# Fitting an antibody to a DUF559 domain

Let's begin with a tryptophan. It sits on a helix near the end of our target, a DUF559 domain-containing protein from Alphaproteobacteria, among leucines and charged side chains. Facing it is an antibody Fv.

Here is the target: MPRQRPPDPPVTRARRLRQSASYPETRAWQTLRRLRAHGFPVRRQHPLAGYTVDFAIARARLVIEVDGPAHQGETQQMEDAARDRALEARGWQVLRVDTETACDADALWALVCERLGL

And here is the starting design: VH: EVQLVESGGGLVKPGGSLRLSCAASGFTISDDAMNWVRQAPGKGLEWVGRIRPKNLGSPTDYAAPVKGRFTISRDDSKNTLYLQMNSLKSEDTAVYYCTTVTFSVSSGELTAYWGQGTLVTVSS VL: QSVLTQPPSVSGAPGQRVTISCTGSSSNTVDIDLVYWYQQLPGTAPKLIIYGSKHRASGVPDRFSASKSGPSASLAITGLQAEDEADYYCQSLDLSLGGNIVFGTGTKVTVL

Predicted structure:
């Protein structure tokens, strides 16, 4: 029987996180990457203030977070509020979207364009 | 509860000036683009201008008919939007609305907020 | 400057379907993927009913729908009811140089 191959070499942590992004985050990325053409480069899985945020738009100091159904619990909402306050203390605003919005390209595009004043 | 309340409308002669206010409550107006939209009696909606979020440096944009005559500003400490209207013309007669579209955390959707409007009449 | 053209009026009997078109000019720079629809009842401020070309705002009945095809957007009202009698406006953004807001010319819906 052939020997099992060793696992692939590790990728950088940020690259690995981008490669393992959820389906809703991948759908949101397809919409949000359009912002580069309008002068707003977007970073995925970006380290910020001791957290890893789903998307960061540094020019606008804006974080976009895709929240799944698990974000509806009271404990998770308190943790999200604490994270948002920490980011806001550093001058960032947090925009949280649910998975339905993240997967709706036109809805997400409308939302982010309104937030950016485009 | 989000509210937008316009005030400062009234009768003014051509060439005159008027300052409209839009007091906001229930959200922070510096976080969103804020718009002025007008509607002449019996006519459609017409965008007047906007001020963009503070995080972008609060730039303003104006429709061509008002550029150079109207100025939009925001007082973040009072959570209030302003429209300074100079060199008023009869064609500026309209109900003036302040409005914004923002993300509603409770619904997870875009929500539009409009004030009740304030009437500006420019007449001799 | 960009123009969004709507029919001045449409009418239908209760229970019927009406549609409202929203079409940019031949030199149109508005983003058809950024269409909003507003309902304005007599004597009131406009109310958002559709955003993101097809997404109903909270509390809007599913008899309101919207679509896009080529340079045009369309609002449809099925099962027409008396309370649907209002003015309807499309709105989009011209994204060149930061984008001006552009409203459609408006459509009066009459319920016969």
């Amino acid at each position: 029987m052939p020997r099992q191959r060793p696992p692939d070499p590790p990728v950088t942590r940020a690259r690995r996180l981008r490669q393992s992004a959820s389906y809703p985050e991948t759908r949101a990325w397809q919409t949000l990457r359009r912002l580069r053409a309008h002068g707003f480069p977007v970073r995925r899985q970006h380290p910020l203030a001791g957290y890893t945020v789903d998307f960061a738009i540094a020019r606008a100091r804006l974080v976009i977070e895709v929240d799944g159904p698990a974000h509806q619990g009271e404990t998770q909402q308190m943790e999200d509020a604490a994270r948002d306050r920490a980011l806001e203390a550093r001058g960032w605003q947090v925009l949280r979207v649910d998975t339905e919005t993240a997967c709706d390209a036109d809805a997400l595009w409308a939302l982010v364009c309104e937030r950016l004043g485009l | 509860e989000v509210q937008l309340v316009e005030s400062g409308g009234g009768l003014v002669k051509p060439g005159g000036s008027l300052r409209l206010s839009c007091a906001a409550s229930g959200f922070t107006i510096s976080d969103d683009a804020m718009n002025w939209v007008r509607q002449a009696p019996g006519k459609g909606l017409e965008w007047v201008g906007r001020i963009r979020p503070k995080n972008l440096g609060s730039p303003t944009d104006y429709a061509a008919p008002v550029k150079g005559r109207f100025t939009i500003s925001r007082d973040d400490s009072k959570n209030t939007l302003y429209l300074q209207m100079n060199s008023l013309k009869s064609e500026d007669t309209a109900v003036y609305y302040c409005t914004t579209v923002t993300f509603s955390v409770s619904s997870g959707e875009l929500t539009a907020y409009w004030g009740q409007g304030t009437l500006v009449t420019v007449s001799s | 400057q960009s123009v969004l053209t709507q029919p001045p009026s449409v009418s239908g009997a209760p229970g019927q379907r009406v549609t409202i078109s929203c079409t940019g000019s031949s030199s149109n720079t508005v983003d058809i993927d950024l269409v909003y629809w507003y309902q304005q009842l007599p004597g009131t401020a406009p109310k958002l009913i559709i955003y993101g070309s097809k997404h109903r705002a909270s509390g809007v009945p599913d008899r309101f729908s919207a679509s896009k095809s080529g340079p045009s957007a369309s609002l449809a009202i099925t099962g027409l009811q008396a309370e649907d009698e209002a003015d309807y406006y499309c709105q989009s953004l011209d994204l060149s140089l930061g984008g001006n807001i552009v409203f459609g010319t408006g459509t009066k819906v009459t319920v016969l």

Every structure and outcome we discuss is computed; none is measured. Numbering runs sequentially along each chain, with no antibody scheme, and I mark antibody positions as heavy-chain or light-chain.

At the start, the light chain meets that tryptophan, target W109. Heavy-chain CDR-H3 lies over target A110 and L111, and CDR-H2 reaches target Q93 and G117. Each mutant is built on the best design so far, our baseline.

## The heavy-chain loops and the target's last helix

The model suggests that heavy-chain T102I and G108Y together raise affinity. Both are in CDR-H3. The glycine only grazes target T101, whereas the tyrosine rests against target V97 and D98. The isoleucine brushes target E114, where threonine has no lasting contact. The added surface may help, though we cannot divide the credit. Both mutations enter the baseline.

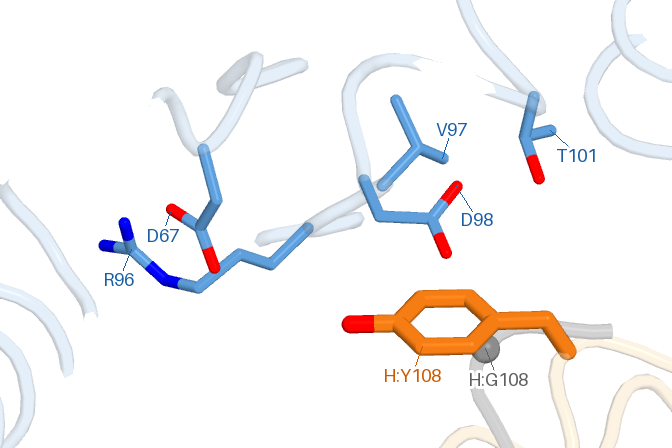
Heavy-chain G108Y is shown near target V97, D98 and T101, with the old residue gray, the new one orange and the target blue. The close-ups each come from a single predicted structure, whose polar contacts are dashed; a bond that most other predictions lack is treated as absent in the text.

If the binder undergoes heavy-chain R52N and F103D, its complex is predicted to form far less readily. In the baseline, the arginine lies against target G117, and the phenylalanine against target L95 and L111. The mutant cannot be placed reliably. A carboxylate among leucines is plausibly costly, but either mutation could be responsible, and we keep neither.

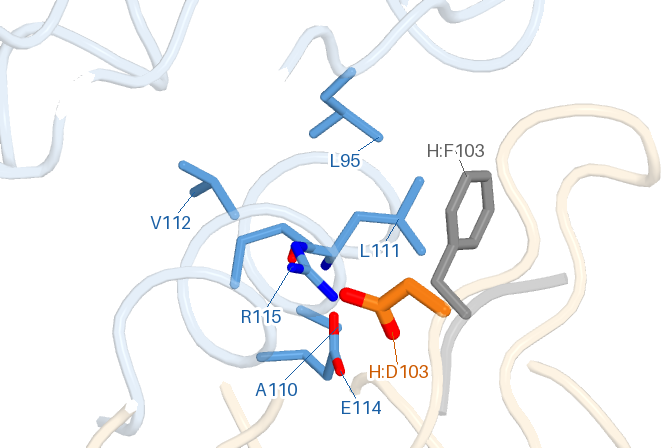
Heavy-chain F103D is overlaid on the earlier pose, near target L95 and L111.

Next, a flag on heavy-chain L110R: a large predicted loss of affinity. The leucine nestles against target A110, L111 and E114, and with arginine there is no trustworthy pose to inspect. I infer that this largely nonpolar patch suits a compact hydrocarbon better than a long, charged side chain. The leucine stays.

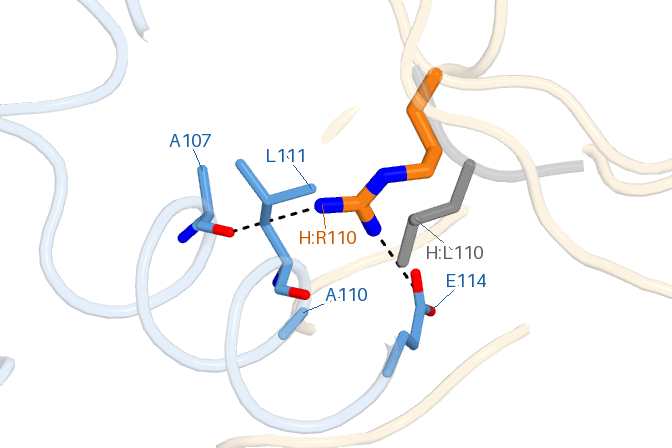
Heavy-chain L110R is shown with target A110, L111 and E114.

The heavy-chain R50L mutant's predicted affinity sinks far below the baseline. This CDR-H2 arginine hydrogen-bonds to the backbone of target G117, while leucine, shorter and with no side-chain donor, makes no lasting contact. Heavy-chain R52 picks up a bond to that backbone, apparently without making up the loss. We keep the arginine.

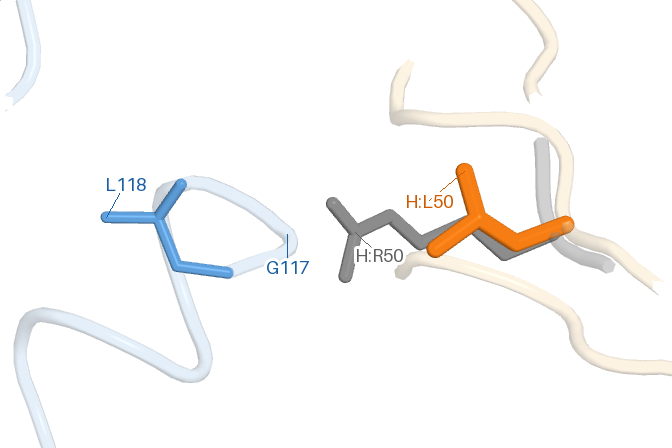
Heavy-chain R50L is shown beside target G117 and L118.

For this complex, heavy-chain N55R is computed to be an affinity-enhancing change. Like asparagine, arginine hydrogen-bonds to target Q93, but it also lies against that residue and bonds to the backbone of target R115. Its reach seems to outweigh both the nearby positive charge of R115 and a lost contact between heavy-chain L56 and target F40. We carry it forward.

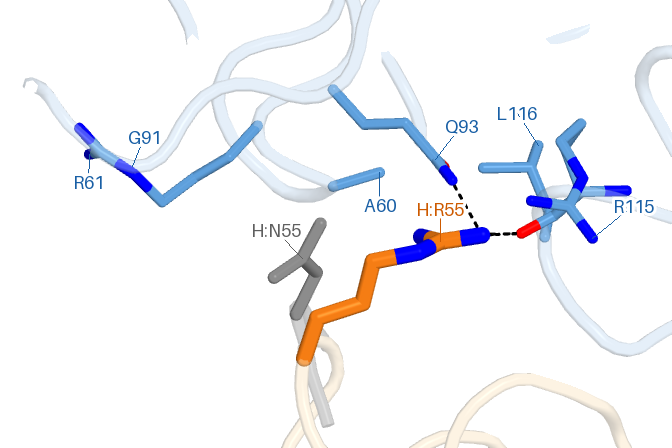
Heavy-chain N55R is shown among target A60, Q93 and R115.

## Around the tryptophan and across both chains

What heavy-chain R50S and light-chain G52M do, in the prediction, is sharply reduce binding. In this baseline the arginine only skims target G117 and L118, and the CDR-L2 glycine skims target D106 and A110. With no dependable mutant pose, contacts cannot explain the drop, although replacing this arginine has already been costly alone. Both mutations are dropped.

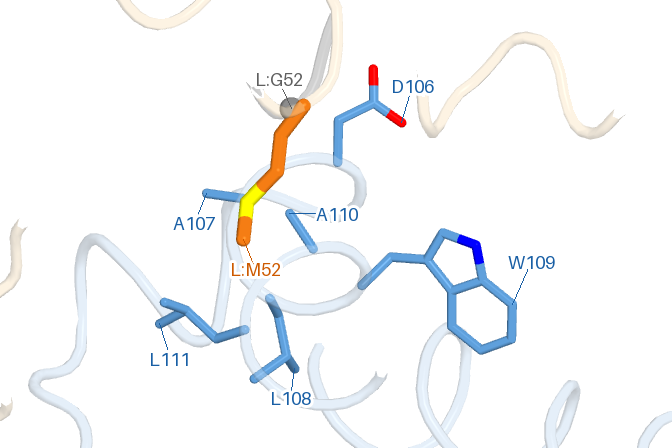
Light-chain G52M is overlaid on the earlier pose, near target D106, A107 and A110.

The model suggests that light-chain D33L, L34S and G99S leave affinity higher than before. The new leucine trades a salt bridge with target R34 for packing, and removes a negative charge near target D106. Light-chain S34 gives up broader nonpolar contact but hydrogen-bonds to target W109, as light-chain D31 loses its own bond there. Light-chain S99 adds a hydrogen bond to target H38. Any of these could contribute, and all three join the baseline.

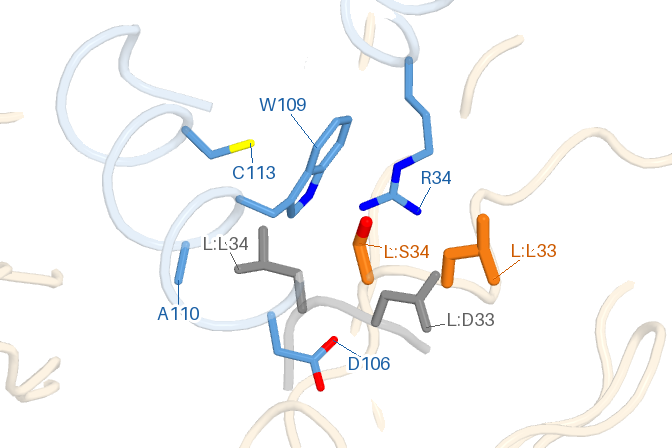
Light-chain L34S and D33L are shown with target R34, D106 and W109.

With heavy-chain F103M and light-chain D31L, the complex is expected to form about as readily. Methionine keeps phenylalanine's contact with target L111, exchanging target A110 and E114 for L95 and R115. The leucine loses aspartate's hydrogen bond to target H38. Another hydrophobic side chain seems tolerable beside L111, though opposing effects could cancel. The baseline stands.

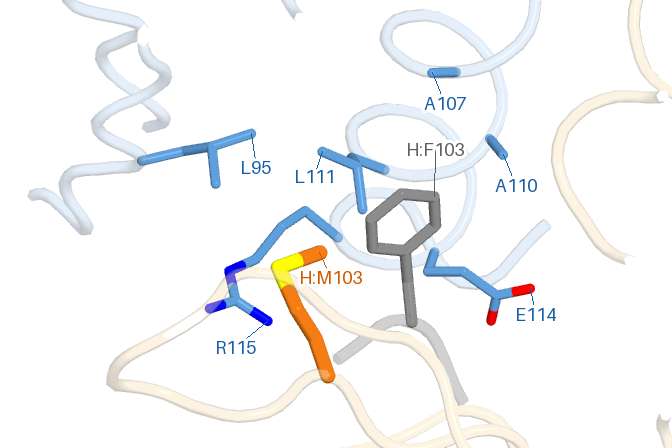
Heavy-chain F103M is shown near target L95, L111 and R115.

The flag on heavy-chain A33N with light-chain S34Y is a large computed affinity loss. The asparagine stays against target G117 and adds a bond to the backbone of target E114. The tyrosine spreads across target D106, W109, A110 and C113, but loses serine's hydrogen bond to W109. Heavy-chain R55 also loses its bond to target A60. Perhaps the extra bulk shifts the fit; we keep the smaller residues.

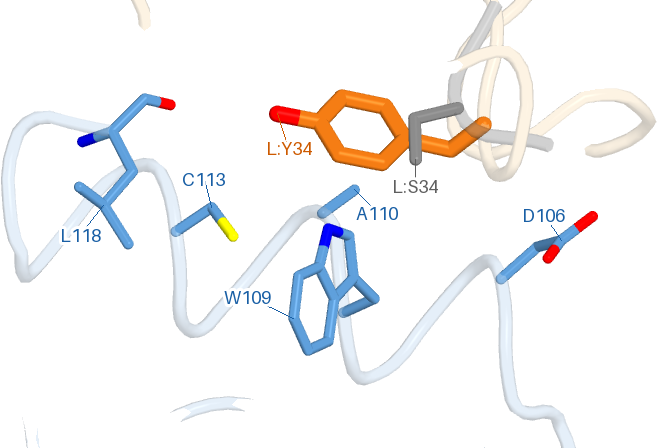
Light-chain S34Y is shown near target W109, A110 and C113, with the old binder overlaid on the new pose.

## The target's strands and the neighbouring acidic patch

The heavy-chain R55E mutant's modelled affinity falls far below the baseline. Here arginine bonds to target Q93 and to the backbones of target A60 and R115. Glutamate keeps only the Q93 bond. Its side chain cannot donate hydrogen bonds to backbone carbonyls, which may explain the loss. Arginine stays.

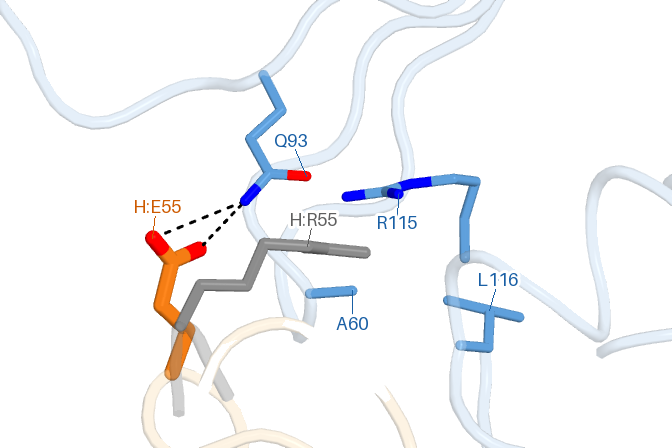
Heavy-chain R55E is shown with target A60, Q93 and R115.

Heavy-chain Y108V with L110R is predicted to be a strongly affinity-reducing change. Valine loses tyrosine's hold on target D98 and T101. The arginine settles against target L111, where the leucine only brushes target A110, and heavy-chain F103 loses its packing against target L111 and E114. Arginine may be displacing its neighbour, consistent with its poor showing alone. Neither mutation is kept.

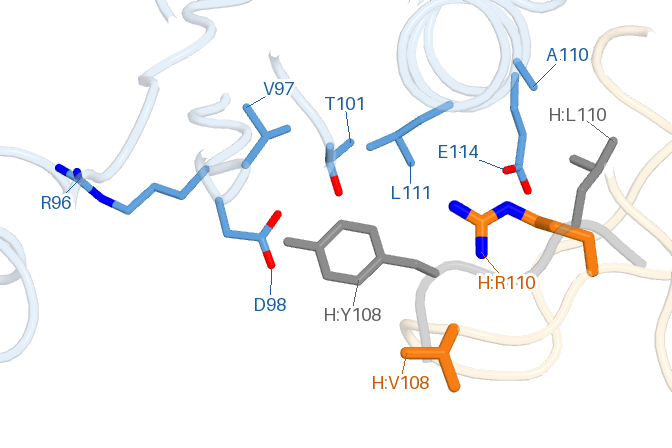
Heavy-chain Y108V and L110R are shown with target D98, T101 and L111.

What heavy-chain F103W and light-chain G52M do, basically, is reduce predicted binding. Tryptophan retains target L111 but leaves target A110 and E114 for V97, T101 and the backbone of R96. Methionine, replacing a glycine that hardly makes contact, covers target A107, A110 and L111. Heavy-chain Y108 loses its contact with target T101, so crowding is a possible cause. The baseline is unchanged.

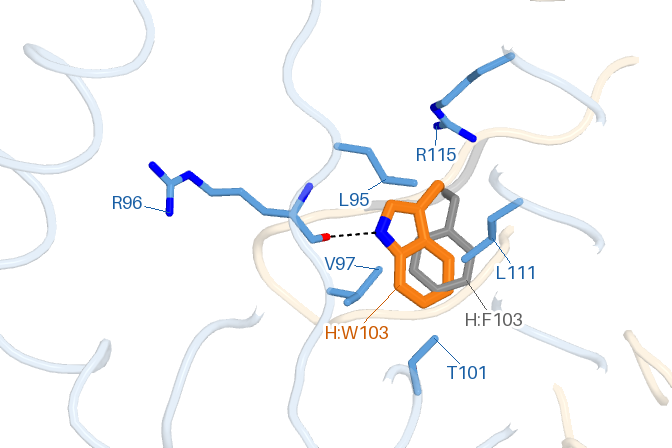
Heavy-chain F103W is shown near target R96, V97 and L111, with the old binder overlaid on the new pose.

The model suggests that heavy-chain R55K and F103R, with light-chain L93Y, leave affinity far lower. Lysine touches target Q93 without arginine's hydrogen bonds. The new arginine forms a salt bridge with target E114, but brings positive charge beside target L111 and R115. Tyrosine gains a backbone bond to target L118 and loses leucine's contact with target H38. We cannot single out a cause, and we keep none of them.

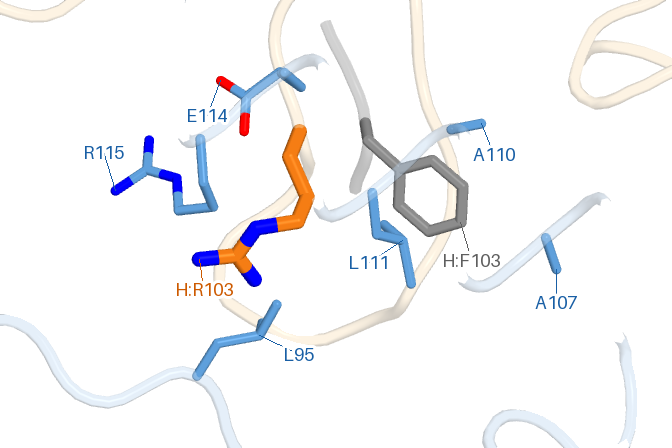
Heavy-chain F103R is shown among target L111, E114 and R115.

If the binder takes on heavy-chain D32H and Y108R, its complex is predicted to form more readily. Histidine replaces a negative charge near target E114 with a hydrogen bond to it. Where tyrosine rests on target D98 and T101, arginine forms salt bridges with target D98 and E100 and hydrogen-bonds to T101. Both changes plausibly suit this acidic surface, and the pair enters the baseline.

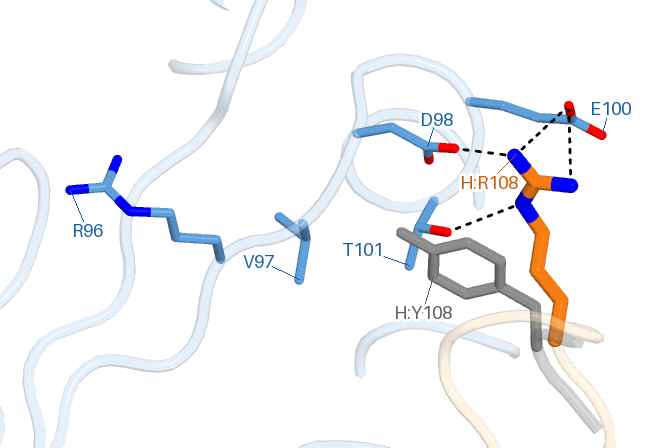
Heavy-chain Y108R is shown with target D98, E100 and T101.

## The light-chain rim

The flag on light-chain L33Y is little predicted change in affinity. Tyrosine lies against target R34, which leucine only grazes. But light-chain D31 loses its salt bridge to that arginine, and light-chain S34 its packing against target W109. These may offset the new contact, and we keep leucine.

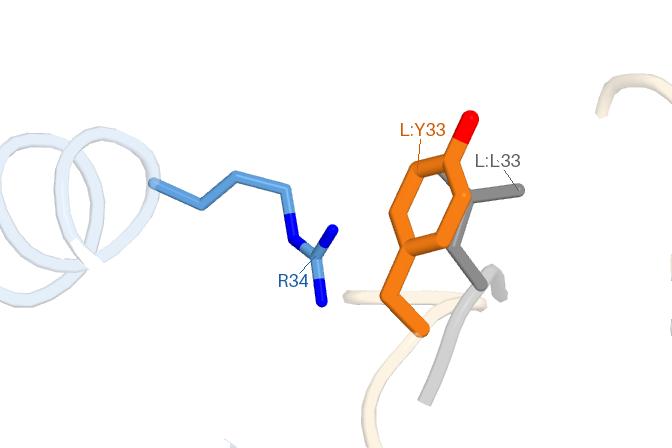
Light-chain L33Y is shown beside target R34.

The light-chain Y36R mutant's computed affinity stays roughly level with the baseline. Tyrosine skims target A110; arginine skims target C113 and L118. Neither appears to contribute much in this setting, and tyrosine remains.

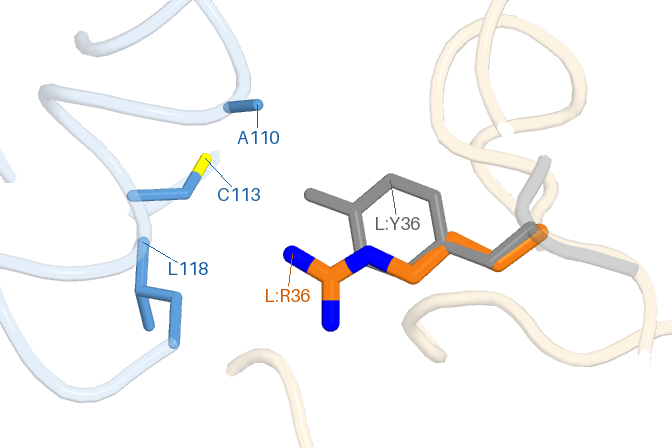
Light-chain Y36R is shown with target A110, C113 and L118.

Light-chain Y51F, L95I and S99G together are predicted to be about affinity-neutral. Phenylalanine preserves the framework's contact with target A110, and isoleucine preserves CDR-L3's contacts with target A37 and H38. Glycine loses serine's hydrogen bond to H38, which suggests that bond is dispensable here. We carry none forward.

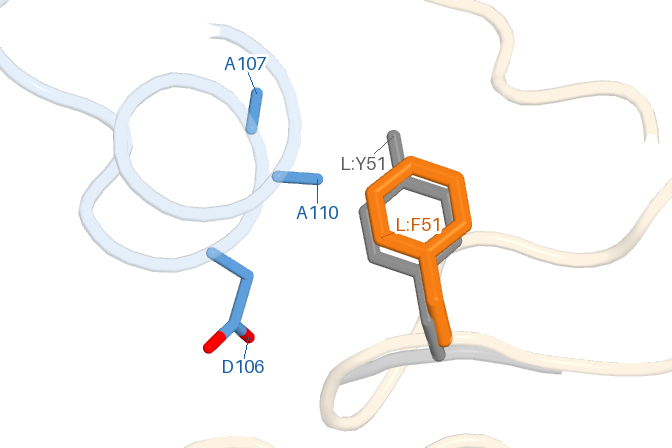
Light-chain Y51F is shown near target D106, A107 and A110.

## The whole interface

The best design carries heavy-chain D32H, N55R, T102I and G108R, with light-chain D33L, L34S and G99S. It is predicted to bind far better than the start, with a confidently modelled interface.

Here is its sequence: VH: EVQLVESGGGLVKPGGSLRLSCAASGFTISDHAMNWVRQAPGKGLEWVGRIRPKRLGSPTDYAAPVKGRFTISRDDSKNTLYLQMNSLKSEDTAVYYCTTVIFSVSSRELTAYWGQGTLVTVSS VL: QSVLTQPPSVSGAPGQRVTISCTGSSSNTVDILSVYWYQQLPGTAPKLIIYGSKHRASGVPDRFSASKSGPSASLAITGLQAEDEADYYCQSLDLSLGSNIVFGTGTKVTVL

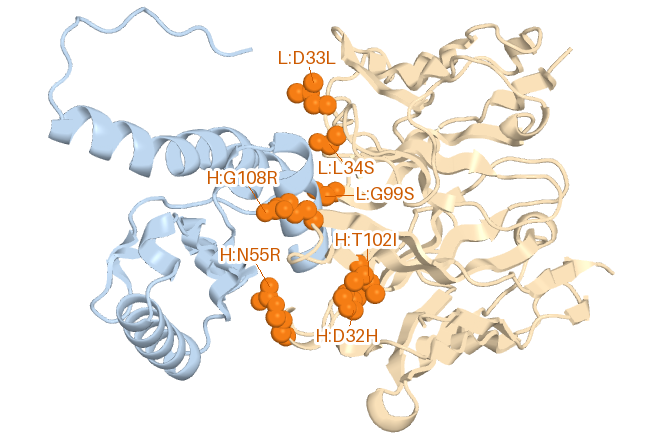
The final complex is shown with the target pale blue, the binder pale orange and side chains that differ from the start as orange spheres.

So what does this target want? In CDR-H2, the predictions favor arginine at heavy-chain 55, reaching target Q93 and nearby backbone. They also favor keeping heavy-chain R50, although the final contacts do not explain why. Against the helix bearing target L111, they favor hydrophobic residues: leucine at heavy-chain 110, and phenylalanine or perhaps methionine at heavy-chain 103.

From grouped mutations, and so less certainly, they favor arginine at heavy-chain 108 for target D98 and E100, histidine at heavy-chain 32 for target E114, and a small polar residue at light-chain 34 for target W109. Light-chain 33, 36, 51 and 95 allow some latitude.

Avoid, on these predictions, charge at heavy-chain 103 or 110 and an acid at heavy-chain 55. And be wary of bulk at light-chain 34 or 52, where mutants that touch more of the helix are still predicted to bind less well.